Designing a nanobody against UPF0102 protein E2O90_08410

The binder covers a surface of strands, with neighbouring loops and helices, on UPF0102 protein E2O90_08410 from Alphaproteobacteria. Hydrophobic side chains share this surface with many positively charged ones. All structures and outcomes here are computed predictions, and no affinity has been measured.

Target sequence: MTGRGTHGDRRRQARGRGRRAEALAALFLVCKGYRIVERSFRTRGGEIDIVALRGKTLAMVEVKYRARKADAAWSITPAQRRRIALCARGFIAAHPRFAGHYIRFDAVLMAPWRPPTHLRDAWRC

Starting nanobody (VHH, 124 residues): QVQLVESVGGLVQPGDSLRLSCAASGPNFDDLSMAWFRQVPGKEREFVSHIHSDGFILYADSVEGRFTISRDSAKRTVYLQMNTLAPEDTAAYYCAAVRNGEDPVRDPKSYDSWGQGTLVTVSS

This is the structural model for those sequences.
Amino acid sequence: MTGRGTHGDRRRQARGRGRRAEALAALFLVCKGYRIVERSFRTRGGEIDIVALRGKTLAMVEVKYRARKADAAWSITPAQRRRIALCARGFIAAHPRFAGHYIRFDAVLMAPWRPPTHLRDAWRC
Amino acid sequence: QVQLVESVGGLVQPGDSLRLSCAASGPNFDDLSMAWFRQVPGKEREFVSHIHSDGFILYADSVEGRFTISRDSAKRTVYLQMNTLAPEDTAAYYCAAVRNGEDPVRDPKSYDSWGQGTLVTVSS
């Protein structure tokens, strides 16, 4: 086993929790009738955690995870919103079949003390 | 259902600041997501800001950087601090609430409790 040591283990555990949160968010969306088109879509300018489809709407979903209530208040910064918007344009260019779909920007809030929360139409670009 | 009471608004000059408050009555304040909307006569209500029960915050682009939403659970109150006010901010401001809904956040129809509104006038 490589990656021995306290720092490597913590980083591996943190990445594992992030992947689990995104996976749970995707499952939550499937249970709400969404089809997961893509996960962790990356471009030079950014990343979209989940691209989900329902009807004529493609939801570009940011998954936010908060481990403790005492952590700082959480939001999506203007810089993050711009990067997601740029990445969404790259997604549409790579998937022309969606050119006629409506693009919506959503957040899924994940926390261990509450069920997942889906904030539809959370921001516009 | 909760009852929402906004503070008295006001008449201010361009560049001034004003703080609105919205007191909520009823059970389980910590489960409420709350928002501010504003309306100019003859137009639809416009989304201003939202604070989710989990503390997640959203702003309309037109007010981001100038307005700040916050909440005080002990006082069961949500605030809207409005800085650098301009004549375009003149409107009736409404507080709204919903319990952990998944409806579109920026849509007034997503909220089931509303205050009566308070007028903010920024002189031109």

Numbering runs sequentially along each chain, without an antibody scheme. Each design is made from the running best and compared with it, and mutations always refer to the binder.

1. Does E102->H improve predicted binding? No, it is roughly neutral. In CDR3, glutamate forms a salt bridge with target K32 and also contacts H118 and R120, whereas histidine rests against target T117. The salt bridge seems dispensable in this setting, and the starting design remains the running best.

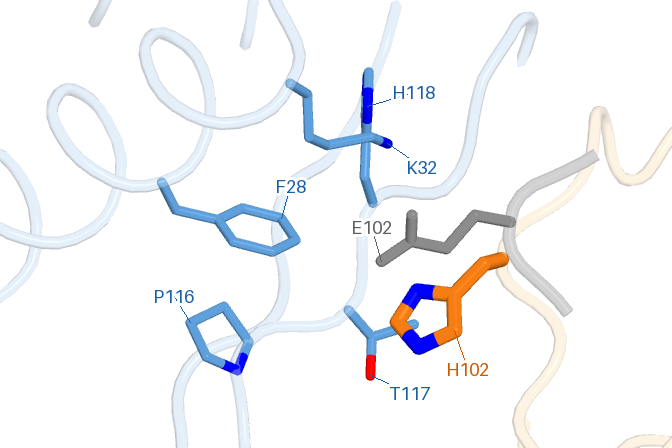
E102->H, with the old side chain gray, the new one orange, and target K32, T117 and H118 blue. In every panel, a dashed line is a polar contact in that particular model; a bond that most other predictions lack is treated as absent in the text.

2. Would swapping the running best for the I57->L variant improve our hit? Yes, a predicted improvement. Both CDR2 residues hydrogen-bond backbone to backbone with target W74, but leucine also reaches target A73. Branching farther from the backbone may make that small hydrophobic contact easier. L57 is carried forward.

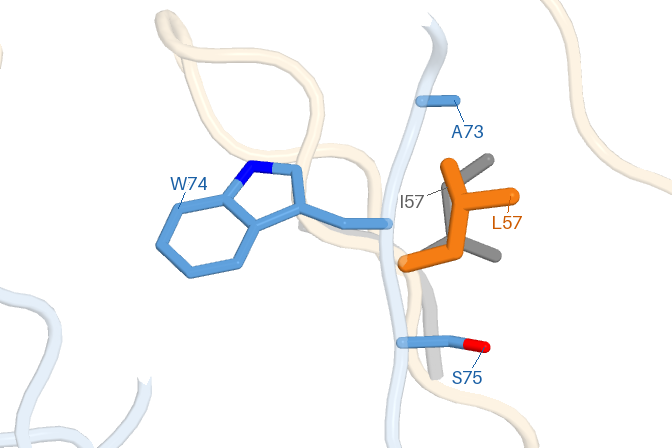
I57->L beside target A73, W74 and S75.

3. What is the verdict on R99->A with P104->Y? Beneficial, by prediction. CDR3 position 99 has no lasting target contact before or after. Proline at 104 lies against target R120, and the broader tyrosine extends to D121. Binder D103 gains a backbone hydrogen bond with target R120, although binder V105 and R106 lose packing. Neither mutation can take sole credit, and both are kept.

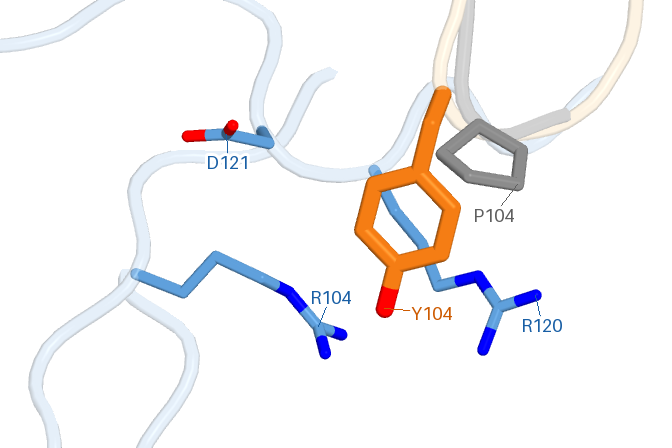
P104->Y beside target R104, R120 and D121.

4. What do F56->L and D103->I do to affinity? They are predicted to raise it. In CDR2, leucine keeps target W74, S75 and L109 but loses K64, I76 and L119. In CDR3, isoleucine trades a salt bridge with target R120 for hydrophobic contact with L119, keeping its backbone bonds. Binder H52 and V105 also meet that leucine now. Better burial of target L119 may outweigh the losses, though the mutations are not tested separately. Both are kept.

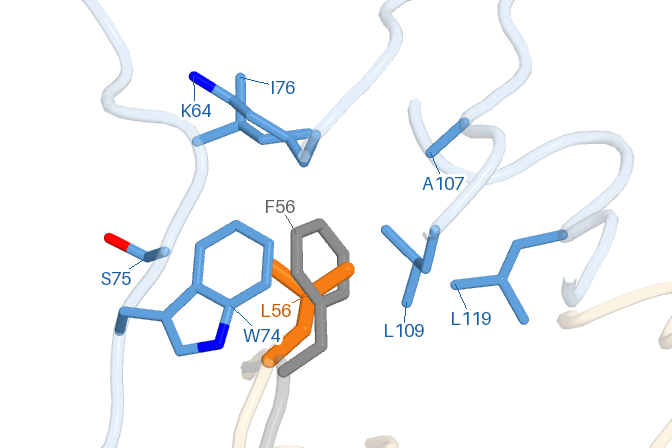
F56->L among target W74, S75, L109 and L119.

5. Would D54->S, L56->F and E102->D hurt the binder's grip? No, they are expected to improve it. In CDR2, S54 gives up a salt bridge with target R114 but adds hydrogen bonding to R66 and W74. The restored F56 ring regains target K64, I76 and L119 and reaches A107. The shorter D102 keeps the salt bridges with target K32 and R120. Fuller hydrophobic packing plausibly contributes, but the gain belongs to the set, which is carried forward.

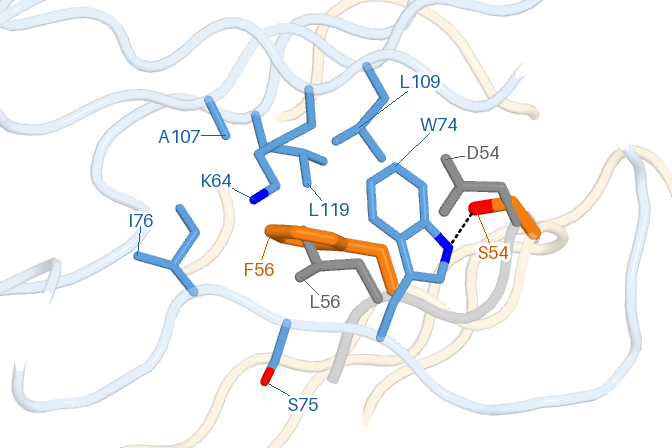
L56->F and D54->S with target K64, W74, I76, L109 and L119.

6. Do L57->I and D102->E improve binding? No, they make predicted binding worse. Isoleucine loses target A73, while glutamate keeps the same salt bridges and adds packing against target H118 and R120. The lost A73 contact is a plausible cause, in line with design 2, but this pair does not isolate it. Neither mutation is kept.

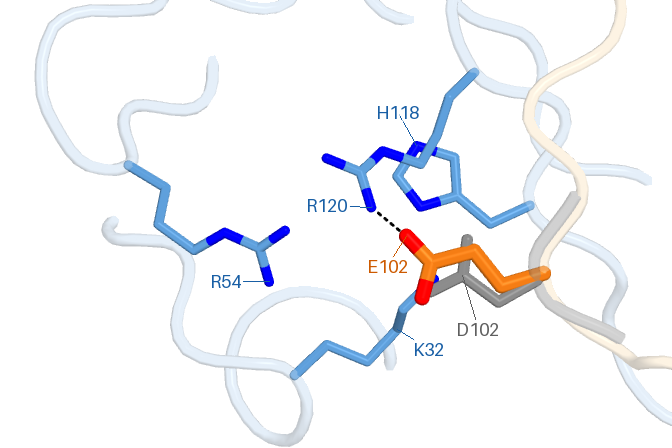
D102->E near target K32, H118 and R120.

7. Would the variant with S54->K and I103->F improve on the running best? No, a predicted setback. Lysine stretches to target L109, R114, P115 and T117 but loses the hydrogen bond to R66. Phenylalanine still touches target L119, yet both it and binder G101 lose backbone pairing with target H118. The new contacts may not repay that loosened pairing, and the running best stands.

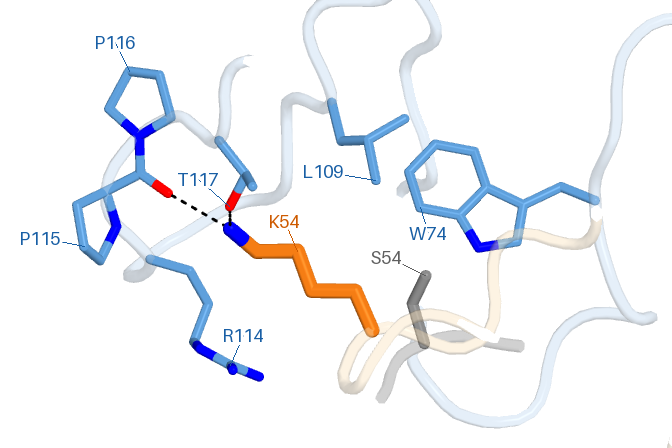
S54->K with target W74, L109, R114, P115 and T117.

8. What is the verdict on L57->I with I103->V? Neutral, as modelled. This time I57 does reach target A73, which suggests that the contact matters more than which residue supplies it. The smaller V103 no longer touches target L119 but preserves backbone bonds with H118 and R120. The running best is unchanged.

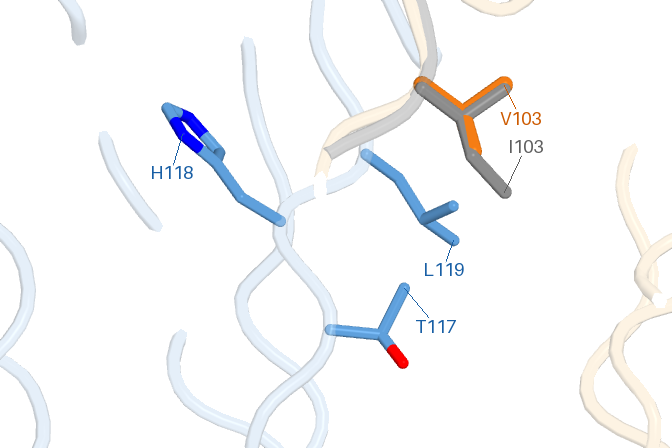
I103->V alongside target T117, H118 and L119.

9. What do S54->D and G55->V do to affinity? Nothing meaningful; predicted affinity holds steady. Aspartate loses serine's hydrogen bonds and only grazes the target. Valine keeps glycine's backbone bond with target W74 and leans on R66. Binder F56 loses some packing, while binder D30 and D61 gain salt bridges with target K69 and R81, respectively. Gains and losses appear to cancel, and the pair is not kept.

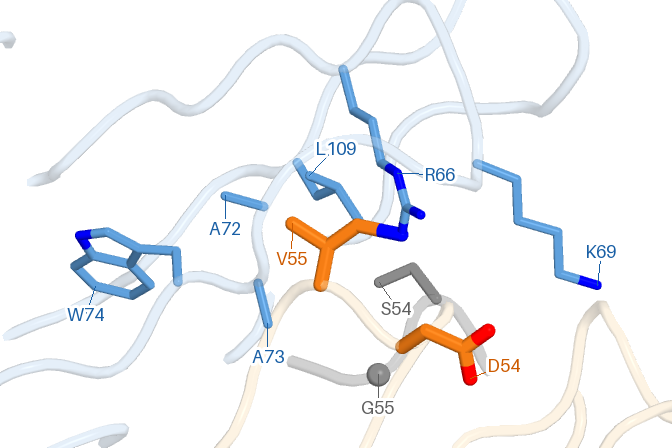
G55->V and S54->D near target R66, K69, A73 and W74.

10. Would H52->S, F56->Y and R106->Y hurt the binder's grip? Yes, they are predicted to weaken it. In CDR2, serine loses histidine's hydrogen bond to target T117 and scarcely reaches L109, while Y56 loses target I76 and A107. In CDR3, Y106 lacks arginine's hydrogen bonds and touches only target R124. Any of these losses could contribute, and all three mutations are dropped.

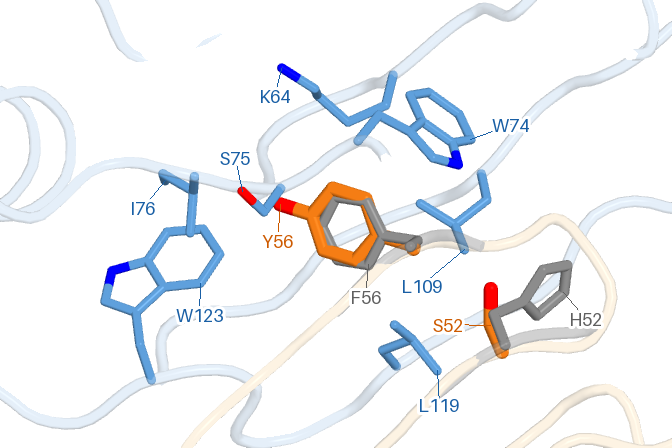
F56->Y and H52->S among target K64, W74, I76, L109 and L119.

11. Does R106->Y alone improve binding? No, computed binding is worse. Like arginine, tyrosine lies against target D121, W123 and R124, but it makes no hydrogen bonds to the backbone of D121 and A122. Those bonds appear to be worth more than relief from the positive charge of nearby target R124. Binder R106 stays.

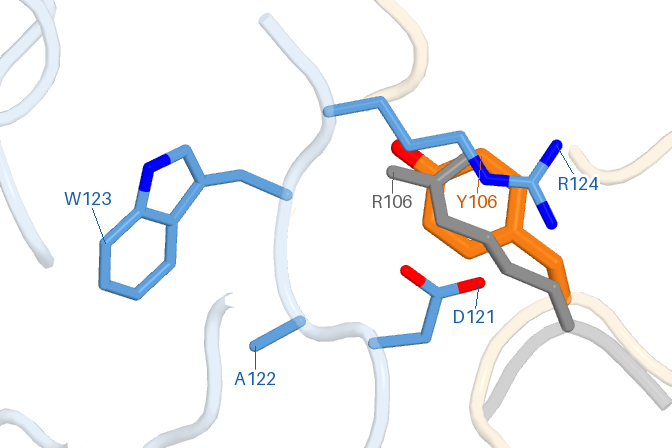
R106->Y beside target D121, A122, W123 and R124.

12. Would swapping the running best for the D30->Y variant improve our hit? No, it is predicted to be a lateral change. Either residue at this CDR1 position merely brushes target R114, so the site is probably too peripheral for the exchange to matter. D30 stays.

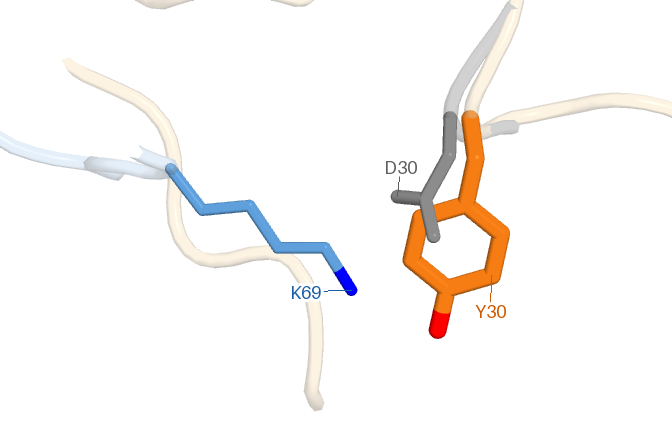
D30->Y with target K69.

13. What is the verdict on V105->L? Detrimental, by prediction. Leucine keeps valine's contact with target L119 and its backbone bond with R120. The losses appear in CDR2, where G55 loses its backbone bond with target W74, F56 loses target A107, and L57 loses target A73. Extra bulk in CDR3 may nudge the neighbouring loop out of place, and V105 stays.

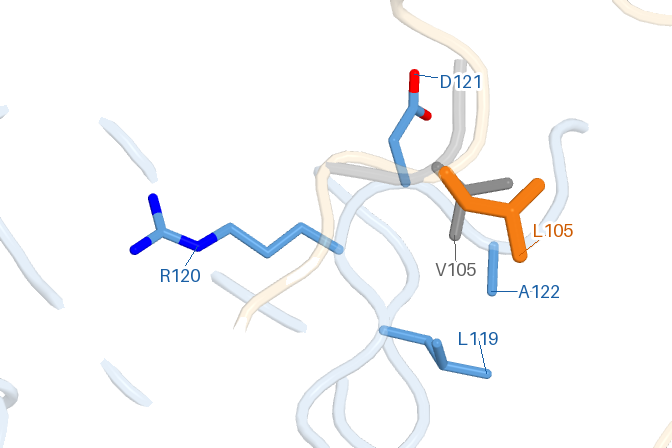
V105->L near target L119, R120, D121 and A122.

14. What does F56->S do to affinity? It lowers the predicted affinity. Phenylalanine spans target K64, W74, S75, I76, A107, L109 and L119, whereas small, polar serine engages only W74. Binder S54 and G55 also lose backbone bonds to that tryptophan, suggesting that a hydrophobic side chain here helps seat all of CDR2. F56 stays.

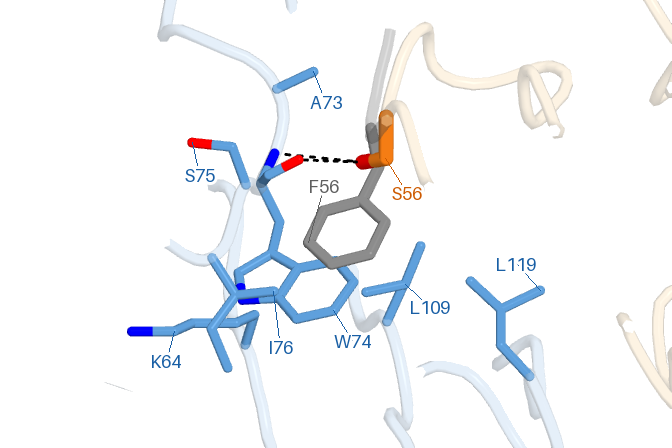
F56->S among target K64, W74, I76, L109 and L119.

15. Would Y104->E with V105->Y hurt the binder's grip? Yes, predicted binding is far weaker. Glutamate replaces tyrosine's packing with a salt bridge to target R120. Y105 leaves target L119 and the backbone of R120 for D121 and A122. Hydrogen bonds from binder H52, G55 and G101 also disappear. Crowding at 105 would fit design 13, although E104 may share the blame. Neither is kept.

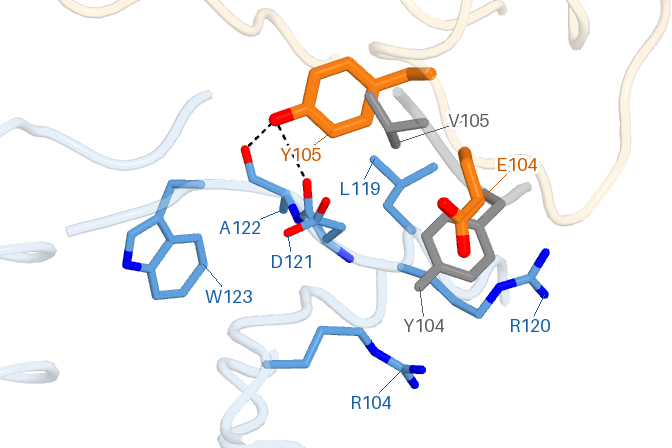
V105->Y and Y104->E with target L119, R120, D121 and A122.

16. Do I103->V and R106->L improve binding? No, they make modelled binding worse. Valine loses target L119 and the backbone bond with H118. Leucine still lies along the target loop and pairs with the D121 backbone, but its side chain cannot donate hydrogen bonds. CDR2 contacts loosen too. Designs 8 and 11 point to the missing arginine as the likelier cause, and both mutations are dropped.

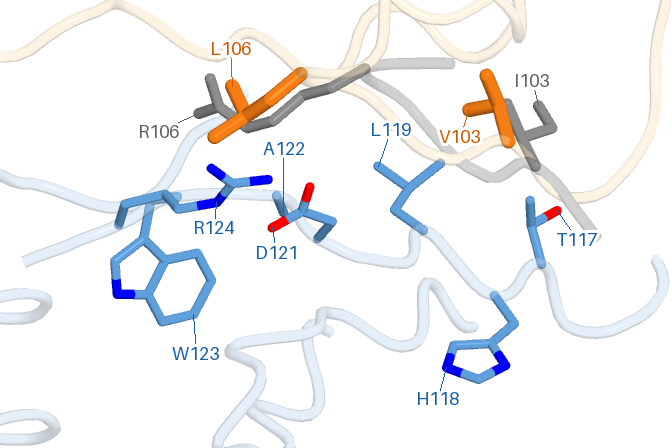
R106->L and I103->V along target H118, L119, D121, W123 and R124.

17. Would the F56->R variant improve on the running best? No, it is a large predicted setback. Arginine forms a salt bridge with target E62, but of the ring's partners it retains only W74 and L109. Binder S54 also loses its bond to target R66. Placing a charge in this largely hydrophobic pocket probably costs more than the salt bridge returns. F56 stays.

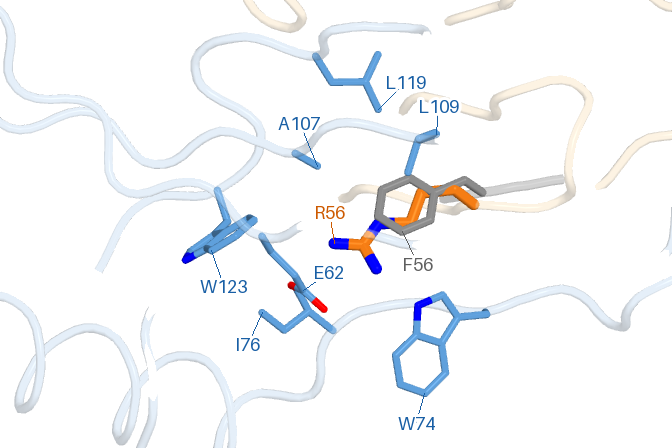
F56->R among target E62, W74, I76, L109 and L119.

The overall best is design 5, predicted to bind far better than the start. It carries D54->S, I57->L, R99->A, E102->D, D103->I and P104->Y.

Final sequence: QVQLVESVGGLVQPGDSLRLSCAASGPNFDDLSMAWFRQVPGKEREFVSHIHSSGFLLYADSVEGRFTISRDSAKRTVYLQMNTLAPEDTAAYYCAAVANGDIYVRDPKSYDSWGQGTLVTVSS

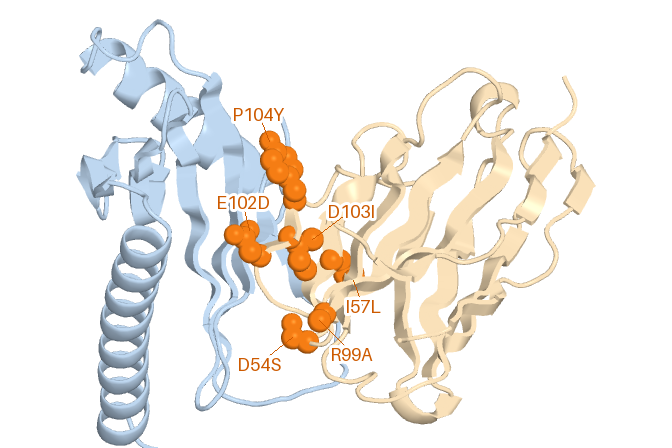
The final complex, with the target pale blue, the binder pale orange, and side chains that differ from the start as orange spheres.

The predictions favor a binder that pairs backbone to backbone with the target's strands, CDR2 at target W74 and CDR3 at target H118 and R120. In CDR2 they favor a hydrophobic residue at 56, where phenylalanine fills the pocket most fully, although leucine also appears in an improved design. Around it, H52 and S54 supply hydrogen bonds, and L57 reaches target A73.

In CDR3 the predictions favor a compact valine at 105 and a hydrogen-bonding arginine at 106. A branched aliphatic residue at 103 and tyrosine at 104 also fare well, though only tested alongside other mutations. An acid at 102 complements target K32 and R120 without appearing essential. The changes to avoid are serine or arginine at 56, extra bulk at 105, loss of the arginine at 106, and new side-chain contacts that come at the price of backbone pairing.